Side-chain swaps in a minibinder against a Brevibacillus NUDIX hydrolase

The starting design was a 68-residue minibinder that sat with its first strand and first helix against a largely β-stranded surface of the target, a NUDIX hydrolase from Brevibacillus. All structures and outcomes here came from a structural model, so they are plausible predictions that no experiment has checked.

Target sequence: MELLHVNVAYVLLYDPDADKVLMVQNEEHWSLPGGKREAGELLCDAAKREAMEETGLSVQVGQIVHVSEKVIGREFATFVTFMGEIVGGELGTTDSEIQASGKALPKQKS

Starting binder: MKAIALVSFERKKKYVKATFDINYKDGKKVRVKAKMPGAEGMTKLELIFELIDRLENDPELLNKYIIN

Predicted structure:
Amino acid sequence: MELLHVNVAYVLLYDPDADKVLMVQNEEHWSLPGGKREAGELLCDAAKREAMEETGLSVQVGQIVHVSEKVIGREFATFVTFMGEIVGGELGTTDSEIQASGKALPKQKS
Amino acid sequence: MKAIALVSFERKKKYVKATFDINYKDGKKVRVKAKMPGAEGMTKLELIFELIDRLENDPELLNKYIIN
Repeated sequence: MELLHVNVAYVLLYDPDADKVLMVQNEEHWSLPGGKREAGELLCDAAKREAMEETGLSVQVGQIVHVSEKVIGREFATFVTFMGEIVGGELGTTDSEIQASGKALPKQKS
Repeated sequence: MKAIALVSFERKKKYVKATFDINYKDGKKVRVKAKMPGAEGMTKLELIFELIDRLENDPELLNKYIIN
């Protein structure tokens, strides 16, 4: 019996001035924006791509802030979370089902 | 799809009391308060990951946190 190893990238979009973290819900499950990396993709690039797909936000990613592992079904999953910074885009655009309030976070804050 | 924001928190002697806003697709916003025992020594970032972990492990937990 053989488990598939997969890597999942998340991005933490944290506003320290307001103590806010953007999370998304797919059906009954909450998570940070993110998803499985694709073949030939760096984890940091997967985090950026998934954030755009799910939230409509362009992000830059920085340091890794959390790593965890879980066996889900027949997959051995490694979850890597990057600290993110919003550099563009508008939350809640047409290709995102994610609801949020307000504008993209200012690029000048870290 | 729904989005959650940690609005504020207050450290108590034996738990952290945290306030969250849930934003729904239809524009509905629900405020919830949570008691998080054992979290009183956590930093802000640790509290955020602890909440994420608890919600991932028990999706029904939000129904227990909703403010009446």

At the binder's N-terminus, M1 touched target I98. Along the first strand, K2 hydrogen-bonded to target Q25 and lay against W30, I4 met target M23 and W30, and A5 met target K20. From the second strand, I22 also reached target W30. The helix offered a salt bridge from K44 to target D19, followed by a hydrophobic face of L45, I48, F49 and I52. Each step swapped binder residues in the incumbent, meaning the best design so far.

Step 1, F49N+P59K, ranked lower than the start. Binder F49 had nestled among target L12, L32, V65, H66 and T81, whereas P59, in the second helix, only grazed target E28 and H29. The variant could not be placed reliably. A small polar amide is probably a poor substitute for a ring beside two leucines, but the proline swap may have contributed.

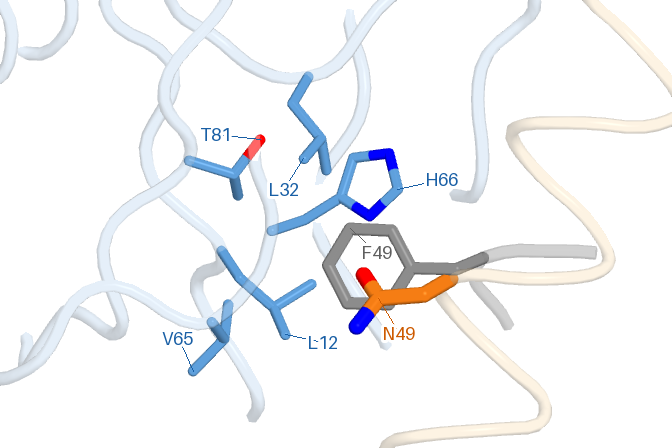
F49N beside target L12, L32, V65, H66 and T81, with the old side chain gray, the new one orange and target residues blue. Only one of the repeated predictions is pictured each time, with dashes for its possible hydrogen bonds; some don't hold up in repeat predictions, and the text doesn't count them.

In step 2, K44E+E56H was predicted to be harmful. The first swap put an acid where binder K44 had paired with target D19, which suggests repulsion. Binder E56, further along the helix, had only brushed target W30 and S31. With no dependable binding mode for the variant, neither swap could be singled out.

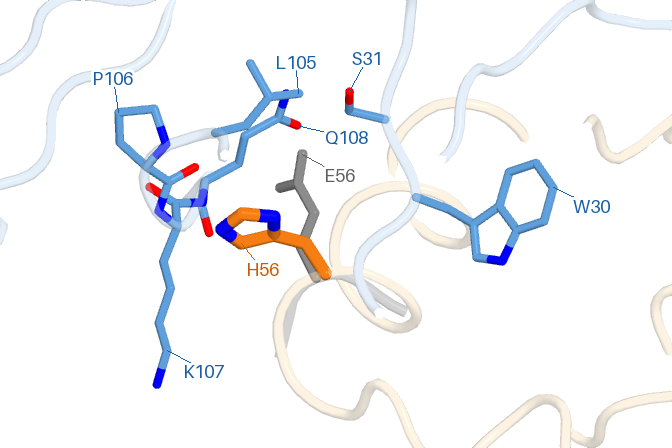
E56H with target W30, S31, L105, P106, K107 and Q108.

Step 3 tried M1E+A3D, and the modelled interface deteriorated. Binder M1 had rested on target I98, and A3 had been at the fringe of target M23 and W30. Carboxylates are costly to strip of water near such nonpolar groups, a possible explanation, although the new side chains could not be located with confidence.

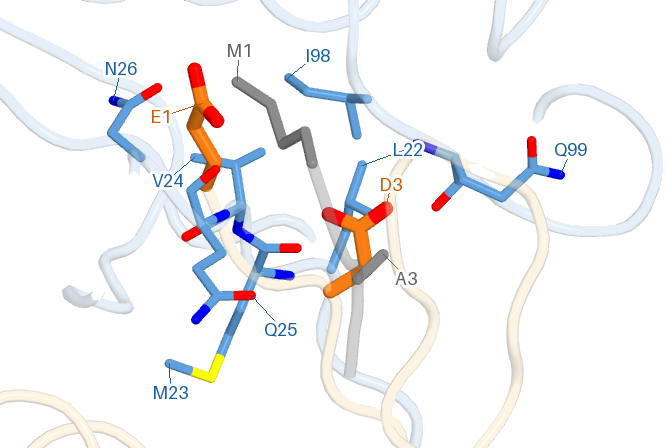
M1E+A3D laid onto the earlier pose, with target residues including M23, Q25 and I98.

I48M+I52P, step 4, was predicted to be deleterious. Binder I48 had covered target Y14 and V21, and I52 had covered target M23 and L32. The model found no convincing placement afterwards. Proline lacks the backbone NH that a helix needs and may have distorted this one, though the methionine was not tested separately.

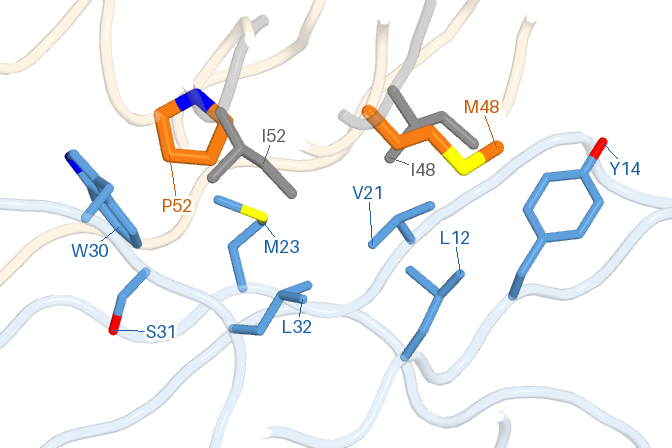
I48M+I52P with target residues including Y14, V21, M23 and L32.

With K2S+D53E in step 5, the modelled interface improved greatly. Binder K2 had hydrogen-bonded to target Q25. In a shifted pose, S2 made a backbone-to-backbone hydrogen bond with target M23 while still touching W30. Position 53, on the helix, had no lasting contact before or after. Binder M1, Y24 and I52 picked up target L57, Q25 and W30 respectively, while I48 left target Y14 and F49 left target H66 and T81. A shorter side chain may have let the strand approach closely enough to pair with the target's, but the credit belongs to the two swaps together. Both went into the new incumbent.

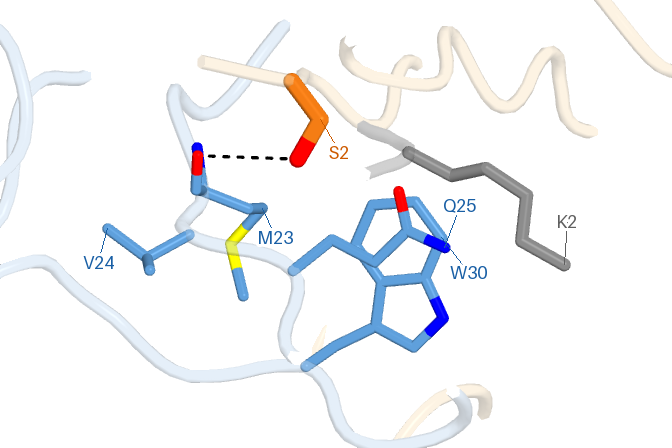
K2S with target M23, V24, Q25 and W30, the old binder laid onto the new pose.

Step 6, L45M+I48F, ranked far lower than that incumbent. Binder L45 had sat against target L12 and Y14, but M45 hardly reached L12. F48 kept the isoleucine's contact with target V21. The pose moved, and despite some new helix contacts, binder I52 lost target W30 and E56 lost its hydrogen bond to target H29. Since both swaps were hydrophobic, shape seems to have mattered on this face.

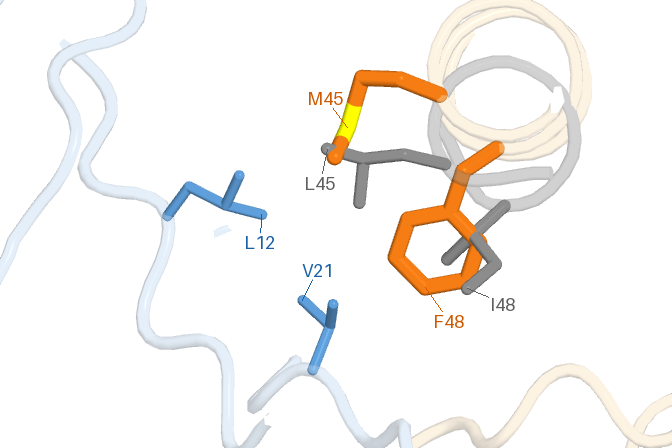
L45M+I48F with target L12 and V21, the old binder laid onto the new pose.

D26L+E56A came in step 7 and was predicted to be very harmful. Binder E56 had lain against target H29, hydrogen-bonding to it and to the backbone of W30, and alanine kept none of this. Binder I52 also came off target W30. Loop position 26 stayed clear of the target with either residue, so the visible damage was around position 56, although an effect of leucine on the loop could not be excluded.

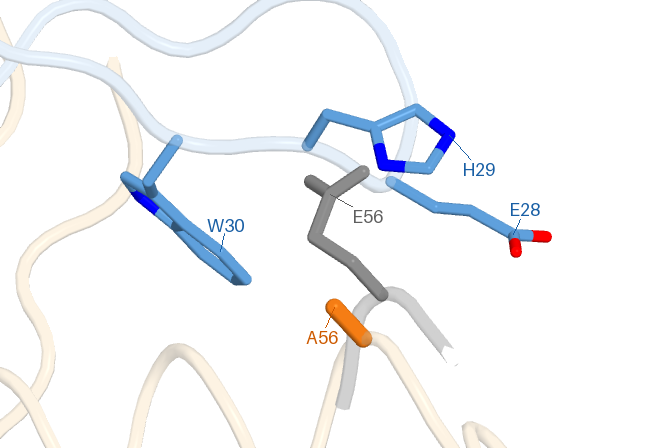
E56A with target E28, H29 and W30.

The modelled interface deteriorated sharply with M1W+E56I in step 8. Binder M1 had been touching target L22 and L57, where a rigid indole might fit less easily than flexible methionine. Isoleucine could not supply the side-chain hydrogen bonds of binder E56. These remain guesses, because the variant's position on the target was uncertain.

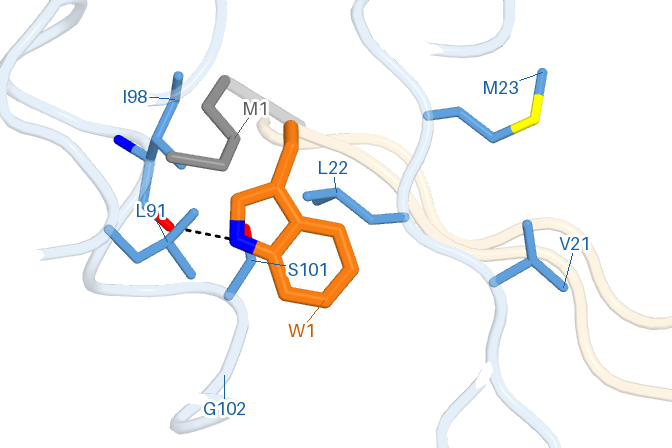
M1W with target residues including L22, M23, L91 and I98.

Step 9 made E56G alone, which was predicted to be strongly deleterious. The contacts with target H29 and W30 vanished, the pose shifted and binder M1 left target L57. A new hydrogen bond from binder S2 to target Q25 did not compensate. Glycine has no side chain to reach the target and also tends to loosen helices, and either could account for the result.

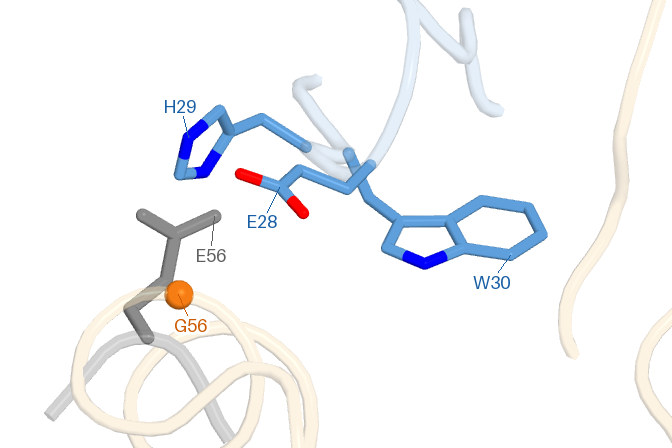
E56G with target E28, H29 and W30.

F49A, in step 10, ranked far lower. In the incumbent, the binder's ring lay on target L12 and L32, and with only a methyl group left, the model no longer settled on a trustworthy complex. This single swap suggested that F49 was a hydrophobic anchor for the helix.

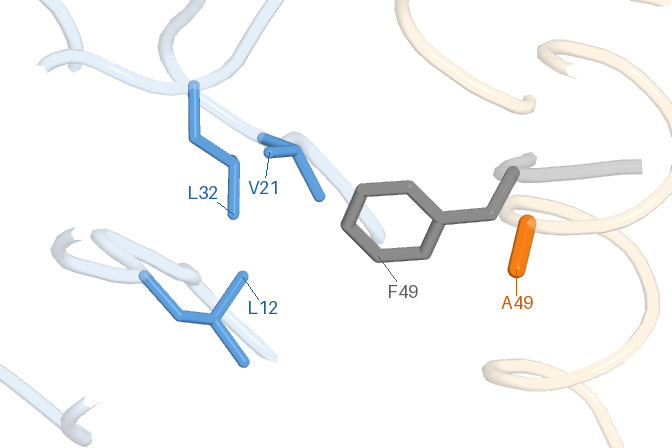
F49A laid onto the earlier pose, with target L12, V21 and L32.

Step 11 was Y24N, predicted to be harmful. From the binder's second strand, tyrosine had leaned on target Q25 and W30, whereas asparagine only skimmed Q25. The binder shifted, I4 and I52 both lost target W30, and M1 lost target L57. In this background, the ring apparently helped to hold a wider cluster around the tryptophan.

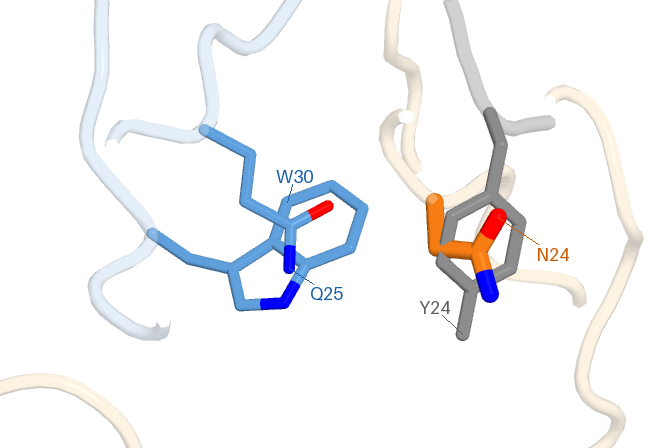
Y24N with target Q25 and W30.

In step 12, E56R was predicted to be beneficial. Arginine gave up the glutamate's hydrogen bonds to target H29 and W30 and made only glancing contact with target Y10, S68, K70 and F79. Elsewhere, binder Y24 gained a hydrogen bond to target W30, K25 met target Q25 and L45 met target M83, while M1 lost target L57 and S2 lost target W30. The glutamate's bonds were therefore dispensable. Arginine's own contacts hardly explain the gain, which may have come from the adjustments elsewhere. E56R joined K2S+D53E in the incumbent.

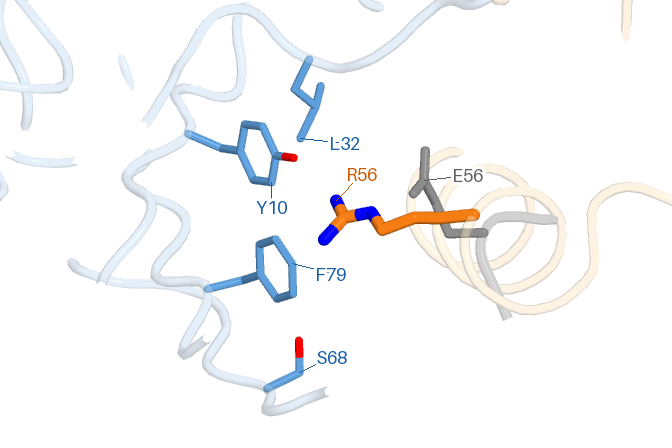
E56R with target Y10, L32, S68 and F79, the old binder laid onto the new pose.

Step 13, I4T+A5V, ranked lower than the updated incumbent. Binder I4 had paired its backbone with target V21 and set its side chain against M23 and W30, while A5 touched target K20. The variant adopted a different pose, in which T4 made only faint contacts and V5 bonded to the backbone of target M23 and touched M23 and W30. The strand seemingly slipped register, perhaps to keep a branched hydrophobic residue on that patch.

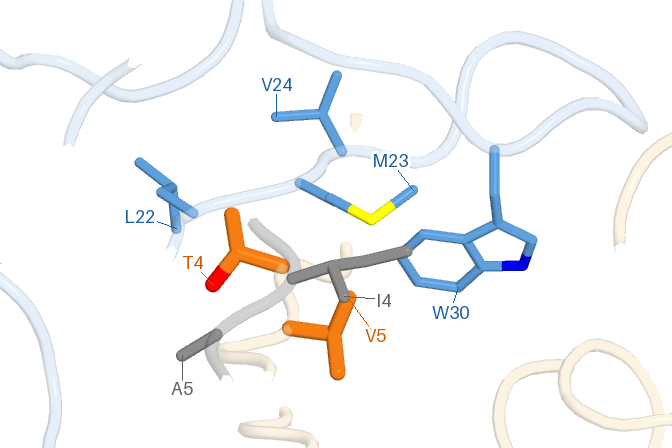
I4T+A5V with target L22, M23, V24 and W30, the old binder laid onto the new pose.

With F49H in step 14, the modelled interface deteriorated badly. Binder F49 now spanned target L12, L32, H66 and T81. Histidine kept the last two and even hydrogen-bonded to T81, but lost both leucines, and binder Y24 lost its hydrogen bond to target W30. Taken with the alanine result, this implied that the site needed nonpolar bulk, for which a polar ring was no replacement.

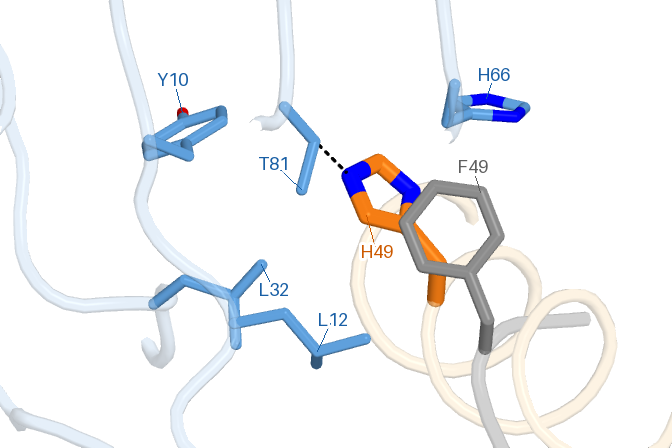
F49H with target Y10, L12, L32, H66 and T81.

K28R, step 15, was predicted to be neutral. The lysine, on the binder's third strand, had no persistent partner, and arginine formed a salt bridge with target E28. Peripheral ion pairs often gain little over being solvated, which may be why this one made no difference. The incumbent kept its lysine.

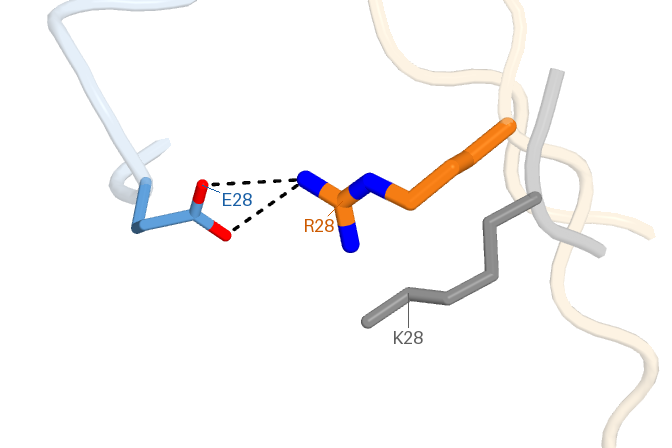
Binder swap K28R with target E28.

Step 16 introduced V32A, and the design ranked lower. Neither residue at this third-strand position engaged the target. Even so, binder Y24 and K25 came away from target Q25, and Y24 lost its hydrogen bond to target W30, while S2 and L62 gained target W30 and I52 gained target V21. The effect looked indirect, possibly because valine supports a β-sheet better than alanine does.

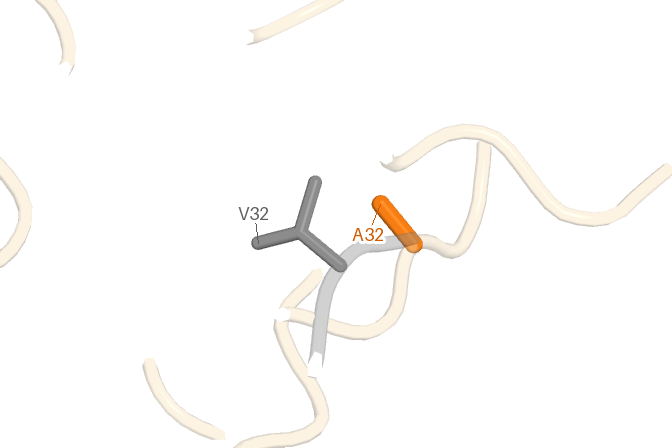
V32A, with no target residue near enough to draw.

I52R in step 17 ranked about level with the incumbent and was not kept. Isoleucine had touched target M23, and arginine lay against target W30 instead. Binder S2 gained a hydrogen bond to that tryptophan as Y24 lost one, K25 and L45 lost target Q25 and M83 respectively, and R56 came near the like charge of target K70. Arginine's long side chain can lie along an aromatic ring, which perhaps helped balance the losses.

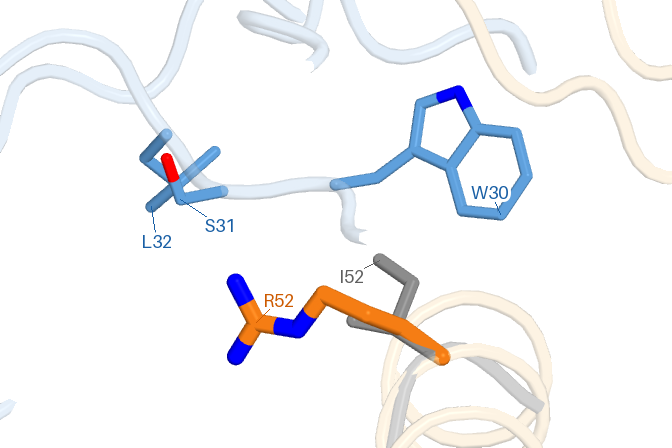
I52R with target W30, S31 and L32, the old binder laid onto the new pose.

Step 18 repeated Y24N, now alongside R56, and it was predicted to be harmless. Asparagine stayed against target W30 but lacked the tyrosine's hydrogen bond to it and the contact with target Q25. Binder I4 and L55 also lost target W30. The contacts do not fully explain the contrast with step 11, but the cost of this swap evidently depended on its background. The incumbent retained Y24.

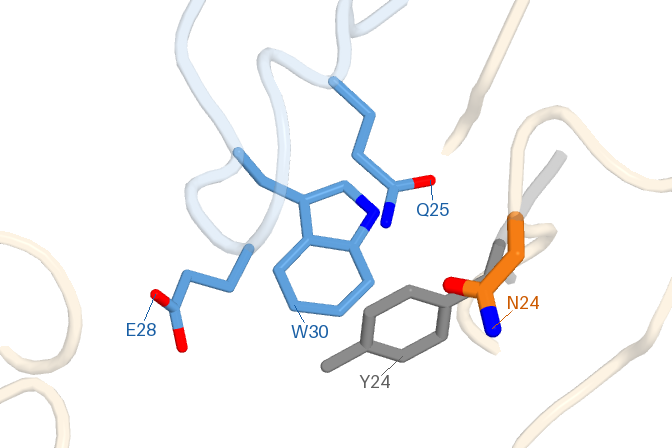
Y24N with target Q25, E28 and W30.

In step 19, A5K+R56Q was predicted to be deleterious. Binder K5 kept alanine's contact with target K20 and added a hydrogen bond to the backbone of target A18. Q56 traded arginine's light contacts for equally light ones with target W30, S31 and L32. Binder E53 gained a hydrogen bond to target H66, while Y24 lost its own to target W30. Either losing the arginine or placing a lysine beside target K20 could have outweighed the new bonds.

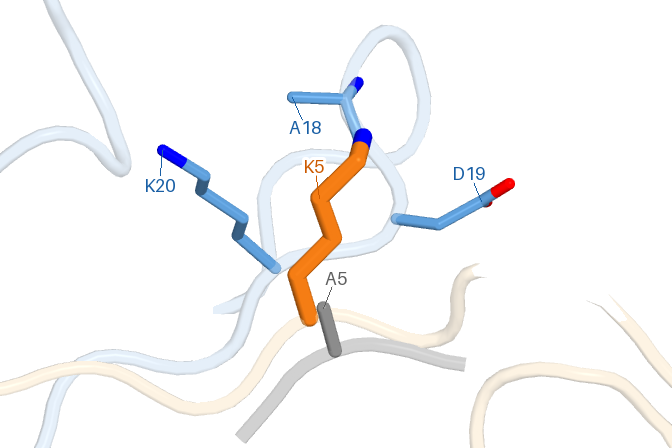
A5K with target A18, D19 and K20.

The best design overall was the incumbent from step 12, carrying K2S+D53E+E56R. It ranked far higher than the start, and its interface was predicted with confidence.

Final binder: MSAIALVSFERKKKYVKATFDINYKDGKKVRVKAKMPGAEGMTKLELIFELIERLRNDPELLNKYIIN

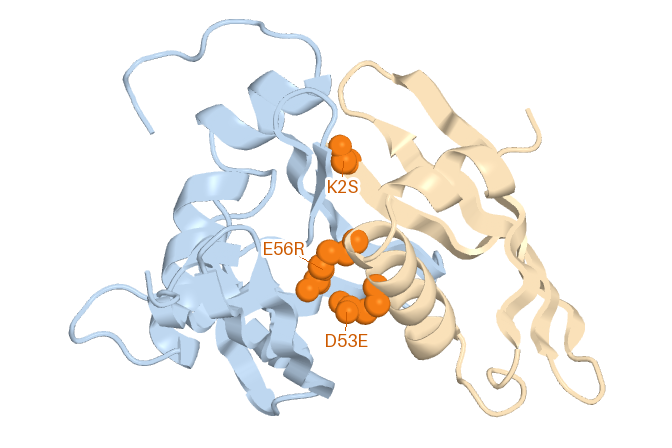
The whole final complex, with the target pale blue, the binder pale orange and side chains that differ from the start as orange spheres.

For this target, the predictions favored a binder strand paired along the target's own, with S2, I4 and L6 bonding backbone to backbone with target M23, V21 and D19. Small residues at binder positions 2 and 5 and a branched hydrophobe at 4 suited that arrangement, though each was tested only in a double swap. Binder I4, I22, Y24 and L55 gathered around target W30, with the tyrosine replaceable in one background.

On the helix, the clearest preference was for a large nonpolar ring at 49, reaching target L12 and L32. It was accompanied by aliphatic L45 and I48 and by a positive K44 opposite target D19. Position 52 tolerated arginine, and position 56 did best with arginine, ahead of glutamate and far ahead of glycine. The predictions argued against a small or polar residue at 49 and against trimming V32 behind the interface. Less directly, they disfavored acids at binder positions 1, 3 and 44 and proline within the helix. An extra hydrogen bond or salt bridge was not in itself enough to make a design rank higher.